Side-chain swaps in an antibody Fv against a T9SS sorting domain protein

The target was a T9SS type A sorting domain-containing protein from a Marinimicrobia bacterium.

Target sequence: MKSPPLPAKFKMHAAYPNPFNPTTTLSYTLPNKNNVTIRLLDLRGGILKTHRLGKQNVGRQLFKIDGRNLASGTYIAQVETAGSVLNQKITLLK

Starting Fv, numbered sequentially along each chain: VH: DVQLQESGPSLVKPSQTLSLTCSVTGDSITNDGWSWIRKFPGNRLEYMGFVSRSGNTYYNPSLKSRISITRDTSKNQYYLDLNSVTTEDTATYYCANDALDYWGQGTLVTVSA VL: DIVLTQSPATLSVTPGNSVSLSCRASQSIDIFLHWYQQKSHESPRLLIKYASTLQSGIPSRFSGSGSGTDFTLSINSVETEDFGMYFCQQEDMEPLTFGGGTKLEIK

All structures here were modeled, so every effect on binding is a prediction rather than a measurement.

The first step made H:D98P in the starting design, the initial reference (H: and L: mark the heavy and light chains; unprefixed residues are the target's). This CDR-H3 aspartate lay against R52, forming a salt bridge and a backbone hydrogen bond. Predicted affinity fell sharply. No reliable bound arrangement emerged, plausibly because proline has neither a negative charge nor a backbone NH.

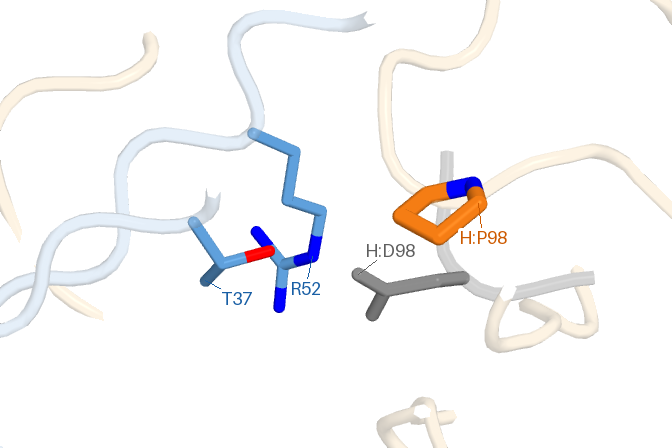
H:D98P beside T37 and R52, with the old side chain in gray, the new one in orange and target residues in blue. Only one of the repeated predictions is pictured each time, with dashes for its possible hydrogen bonds; the text follows the consensus of the predictions, so the two can differ.

L:E91A replaced a CDR-L3 glutamate that paired with the charge of R52 and hydrogen-bonded to H51 and the R52 backbone. Predicted binding was much weaker. The complex could not be modeled with confidence, suggesting that this acid also anchored R52.

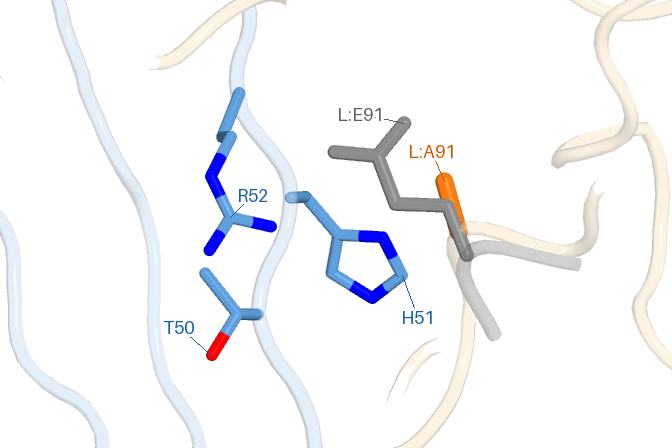
L:E91A with T50, H51 and R52.

In CDR-H2, H:S54K changed a serine that made two hydrogen bonds to E80 and rested on G83. The swap was expected to hurt. The variant's placement was uncertain, but a long lysine apparently could not stand in for the serine, despite carrying a charge opposite to that of E80.

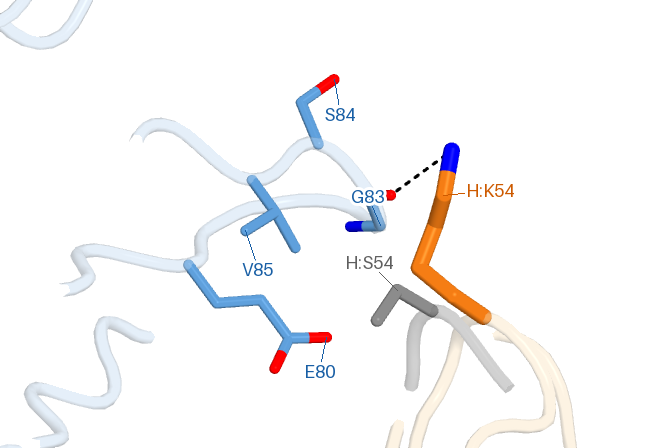
H:S54K near E80, G83 and V85.

Next came L:S28F in CDR-L1, where serine made a backbone hydrogen bond to N69. Predicted affinity rose greatly, and this variant became the reference. Phenylalanine kept that bond and added packing against R68. The gain probably came from the ring, since aromatic faces sit well against arginine's long side chain and flat tip.

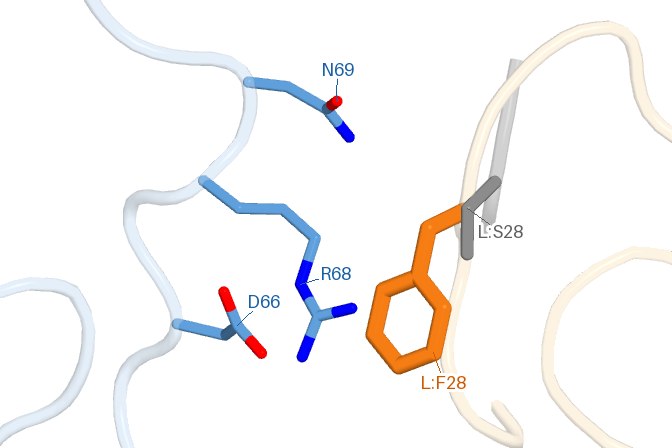
L:S28F alongside D66, R68 and N69.

H:F50W + L:F28L altered two phenylalanines, the first touching I47 and the second R68 and N69. The pair was predicted to diminish binding. Tryptophan reached both R39 and I47, while leucine kept the N69 bond but lost R68. That loss may explain the result, although neither swap was tested alone.

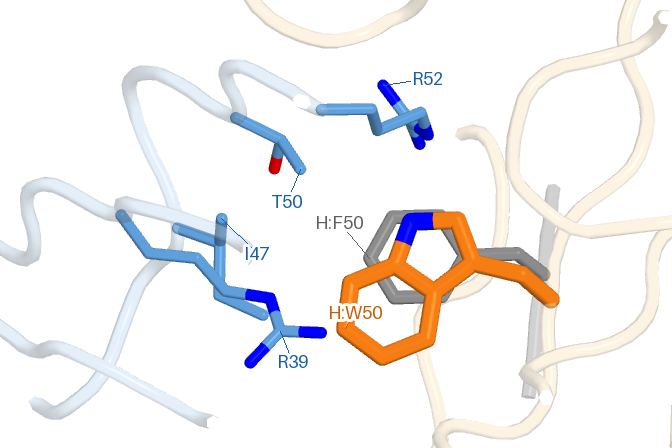
H:F50W among R39, I47, T50 and R52.

H:T57S removed a methyl group from a CDR-H2 threonine that only grazed I47. Predicted binding was weaker. Serine made no consistent contact with the target, and so small a difference does not clearly explain the drop.

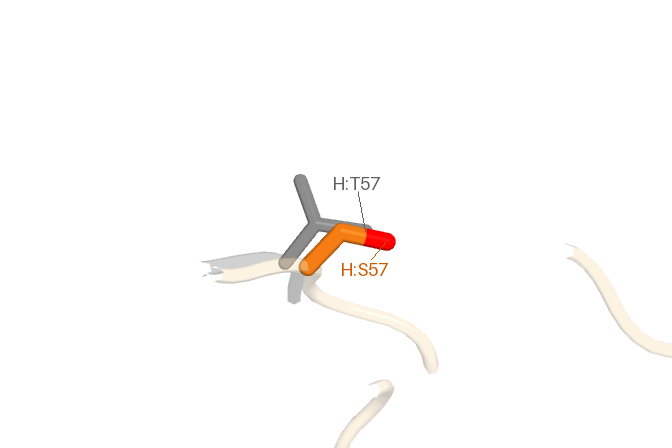
H:T57S, with no target residue near enough to draw.

L:F32E put an acid in place of a CDR-L1 ring that lay against H51 and F63. This was expected to hurt badly. Glutamate merely brushed H51, L:E91 lost its hydrogen bonds to H51 and the R52 backbone, and H:R53 left G83. New contacts from H:F50 to R39 and H:S52 to E80 did not compensate. The ring likely both covered an aromatic patch and steadied nearby bonds.

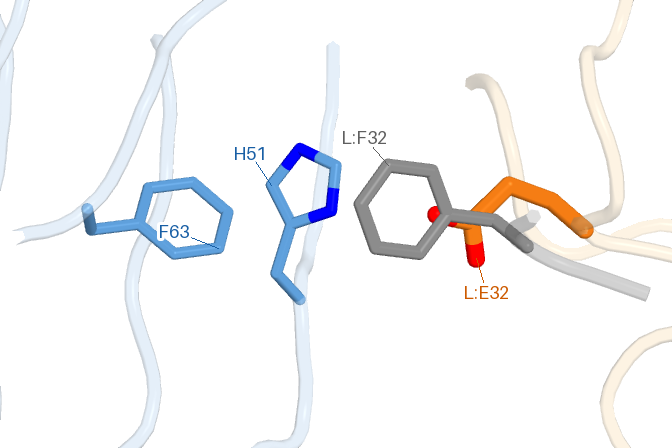
L:F32E facing H51 and F63.

The following step was H:R53L + L:E94K. The CDR-H2 arginine rested on A82 and G83. The CDR-L3 glutamate lay along I47, L48 and K49, bonded backbone to backbone with L48, hydrogen-bonded to T50 and formed a salt bridge with R52. Predicted affinity fell steeply, and no dependable model of the complex resulted. A positive charge beside R52 is a likely culprit, though the two effects cannot be separated.

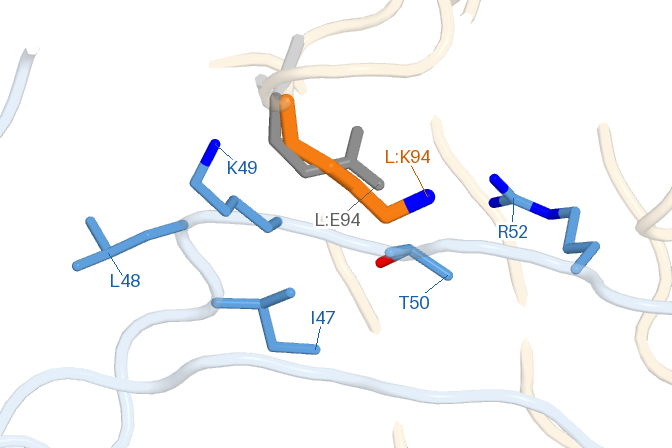
L:E94K overlaid on the earlier design's pose, near I47 through T50 and R52.

H:S52A + L:E94S shortened that same glutamate and changed a CDR-H2 serine that lightly touched R39 and E80. Together they were predicted to diminish binding greatly. The binding geometry was left unresolved. Serine at L:94 could not supply the salt bridge, which may have mattered, but the heavy-chain swap could also have contributed.

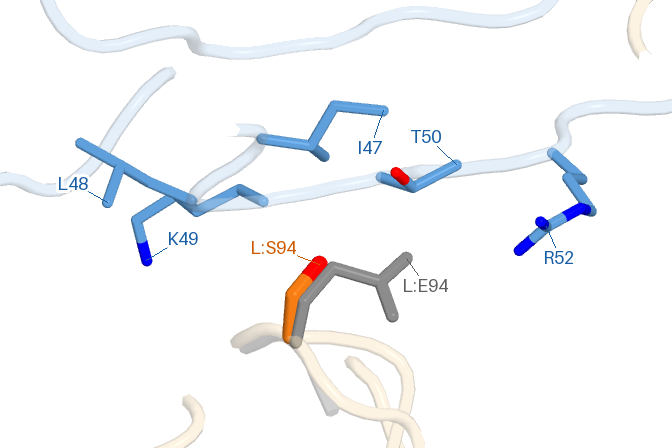
L:E94S beside I47 through T50 and R52.

H:S54K + H:D98N replaced the serine bonded to E80 and the aspartate paired with R52. Predicted binding was far weaker. Lysine touched only G83. Asparagine stayed against R52 and hydrogen-bonded to it and T37, while L:K49 gained a bond to the R52 backbone. These additions apparently could not offset losing both the E80 bonds and a salt bridge.

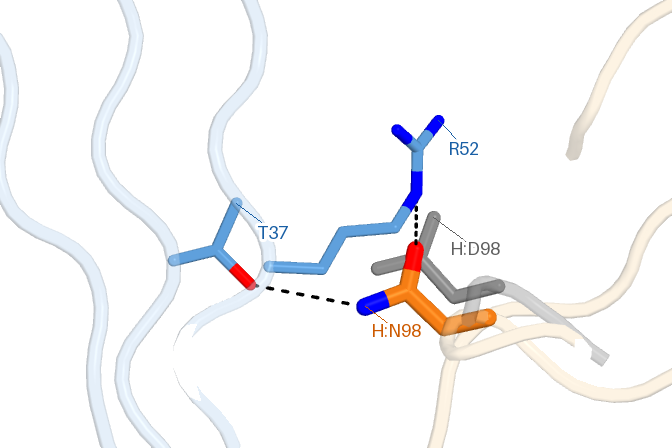
H:D98N with T37 and R52.

H:S54F tried an aromatic ring in place of the serine that bonded twice to E80. Predicted affinity fell. The ring lay against E80, G83 and V85 but made neither bond. Elsewhere, H:R53 lost contact with A82, L:E94 lost contact with K49, and L:D30 came near the like-charged D66. Added packing seemed a poor trade for hydrogen bonding here.

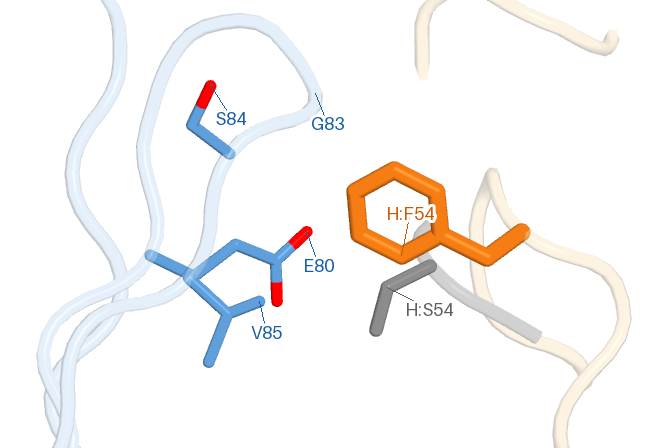
H:S54F next to E80, G83 and V85.

L:E91D kept the charge but removed one methylene from the glutamate that engaged H51 and R52. The swap was expected to hurt severely. Aspartate only skimmed T50, H51 and R52, although H:F50 now met R39 and L:L96 met R52. Taken with the alanine result, this suggests that the position needed reach as well as charge.

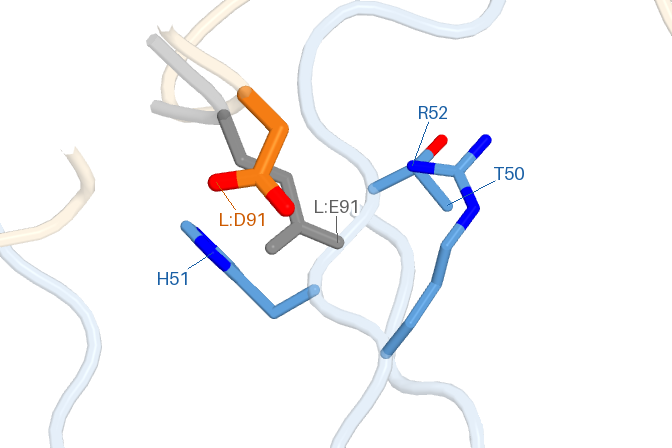
L:E91D near T50, H51 and R52.

H:S52L enlarged the serine at the fringe of R39 and E80. Predicted binding weakened. Leucine settled against R39, but H:S54 lost both bonds to E80 and H:R53 lost G83. The extra bulk probably displaced the loop, gaining one contact at its neighbors' expense.

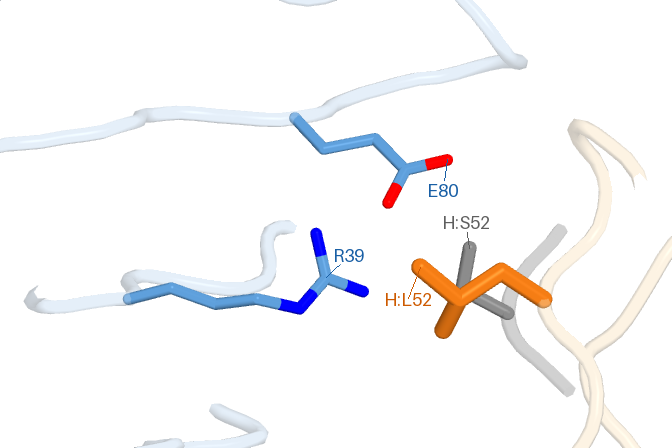
H:S52L with R39 and E80.

The reference still carried only L:S28F when H:R53P + L:F32W was tried. The arginine had rested on A82 and G83, and the phenylalanine on H51 and F63. The pair was predicted to boost binding, and both swaps entered the reference. Proline lay against E80, while tryptophan kept both aromatic partners. A broader ring may have covered them better, and proline may have stiffened CDR-H2, but neither can be credited individually.

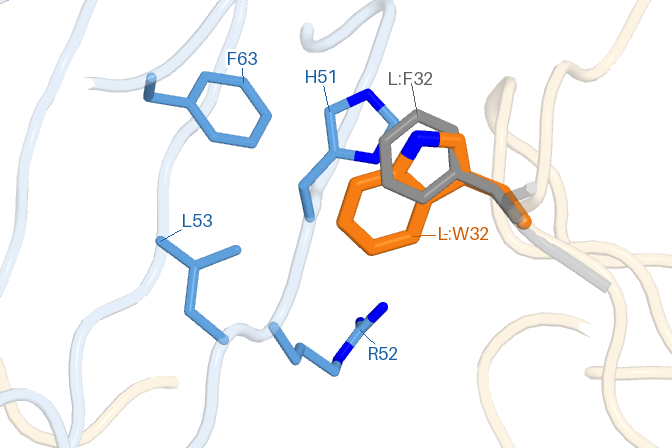
L:F32W among H51, R52, L53 and F63.

L:D92A + L:E94D changed two CDR-L3 acids, one salt-bridged to K49 and the other spanning I47 through T50 and pairing with R52. Predicted affinity dropped sharply. The model could not place this variant reliably. Removing one charge and shortening the other side chain may have disrupted both salt bridges.

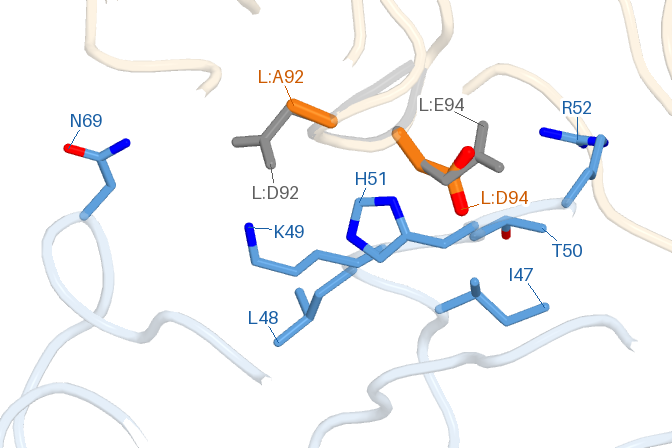
L:D92A + L:E94D superimposed on the earlier design's pose, with I47 through R52 and N69.

H:D98N was then made alone, exchanging the aspartate that held R52 for its neutral amide. It was expected to hurt. Asparagine again lay against R52 and hydrogen-bonded to it and T37, while L:E94 added packing on T50 and L:L96 on R52. The salt bridge was gone, which points to charge as the feature worth keeping.

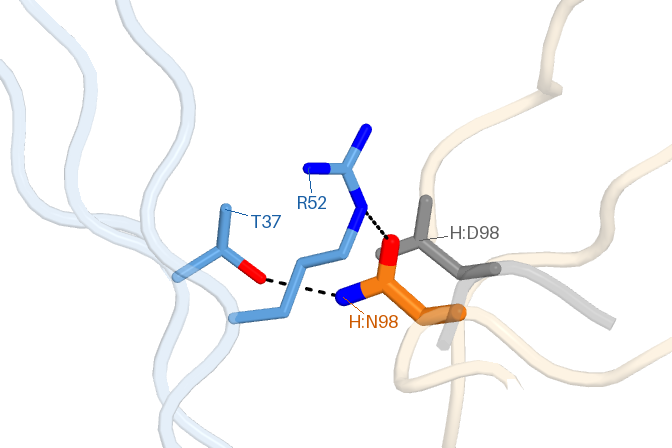
H:D98N beside T37 and R52.

H:S54P replaced the serine that bonded to E80 and touched G83. Predicted binding was weaker. Proline contacted both residues but, lacking a hydroxyl and a backbone NH, donated no hydrogen bonds. Lysine, phenylalanine and proline had all fallen short, consistent with a need for a small donor here.

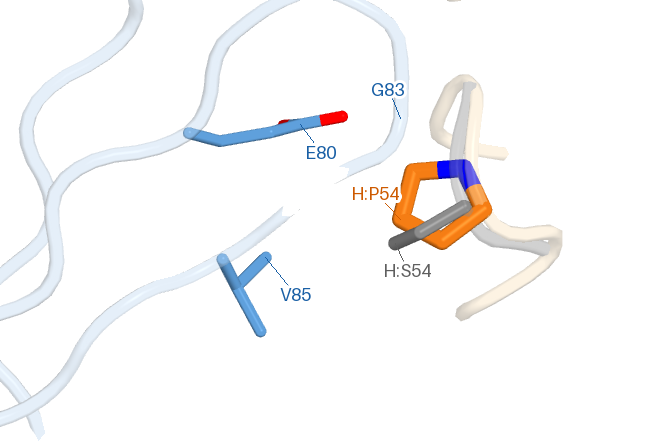
H:S54P near E80, G83 and V85.

H:N56L changed a CDR-H2 asparagine that had no lasting contact with the target. Predicted affinity rose, and the swap joined the reference. Leucine nestled against R39 and I47, probably burying nonpolar surface on the isoleucine and the arginine's stalk without giving up an existing bond to the target.

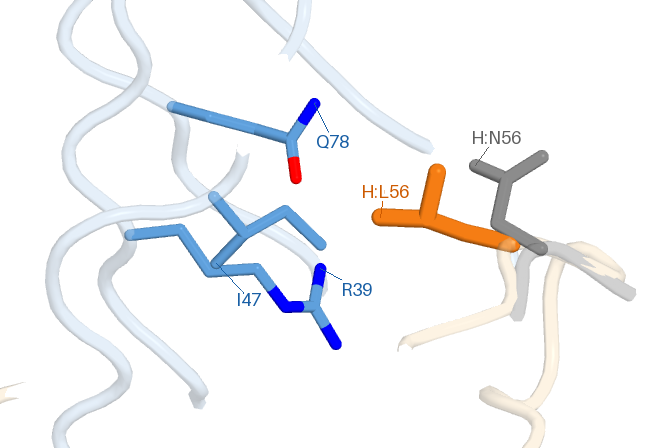
H:N56L with R39, I47 and Q78.

The best design overall carried H:R53P + H:N56L + L:S28F + L:F32W. Its interface was modeled with confidence, and its predicted binding was far stronger than that of the starting Fv.

Final sequence: VH: DVQLQESGPSLVKPSQTLSLTCSVTGDSITNDGWSWIRKFPGNRLEYMGFVSPSGLTYYNPSLKSRISITRDTSKNQYYLDLNSVTTEDTATYYCANDALDYWGQGTLVTVSA VL: DIVLTQSPATLSVTPGNSVSLSCRASQFIDIWLHWYQQKSHESPRLLIKYASTLQSGIPSRFSGSGSGTDFTLSINSVETEDFGMYFCQQEDMEPLTFGGGTKLEIK

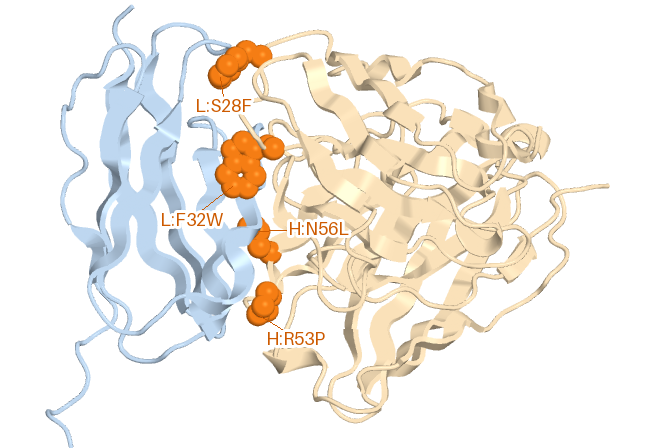
The whole final complex, with the target in pale blue, the binder in pale orange and side chains that differ from the start as orange spheres.

Against this target, the predictions favored three acids around R52: aspartate at H:98 and glutamates at L:91 and L:94. Charge appeared to matter at H:98, and length as well at L:91. The case for L:E94, and for L:D92 opposite K49, was less direct, since both were changed only in paired swaps. At E80, the models preferred small hydrogen-bonding serines at H:52 and H:54.

Around those polar anchors, the predictions favored packing: an aromatic ring at L:28 against R68, another at L:32 over H51 and F63, and leucine at H:56 against R39 and I47. Tryptophan at L:32 and proline at H:53 were supported only as a pair. The changes they disfavored were neutralizing, reversing or shortening the acids around R52, putting an acid on the aromatic patch, and adding bulk that cost the hydrogen bonds to E80.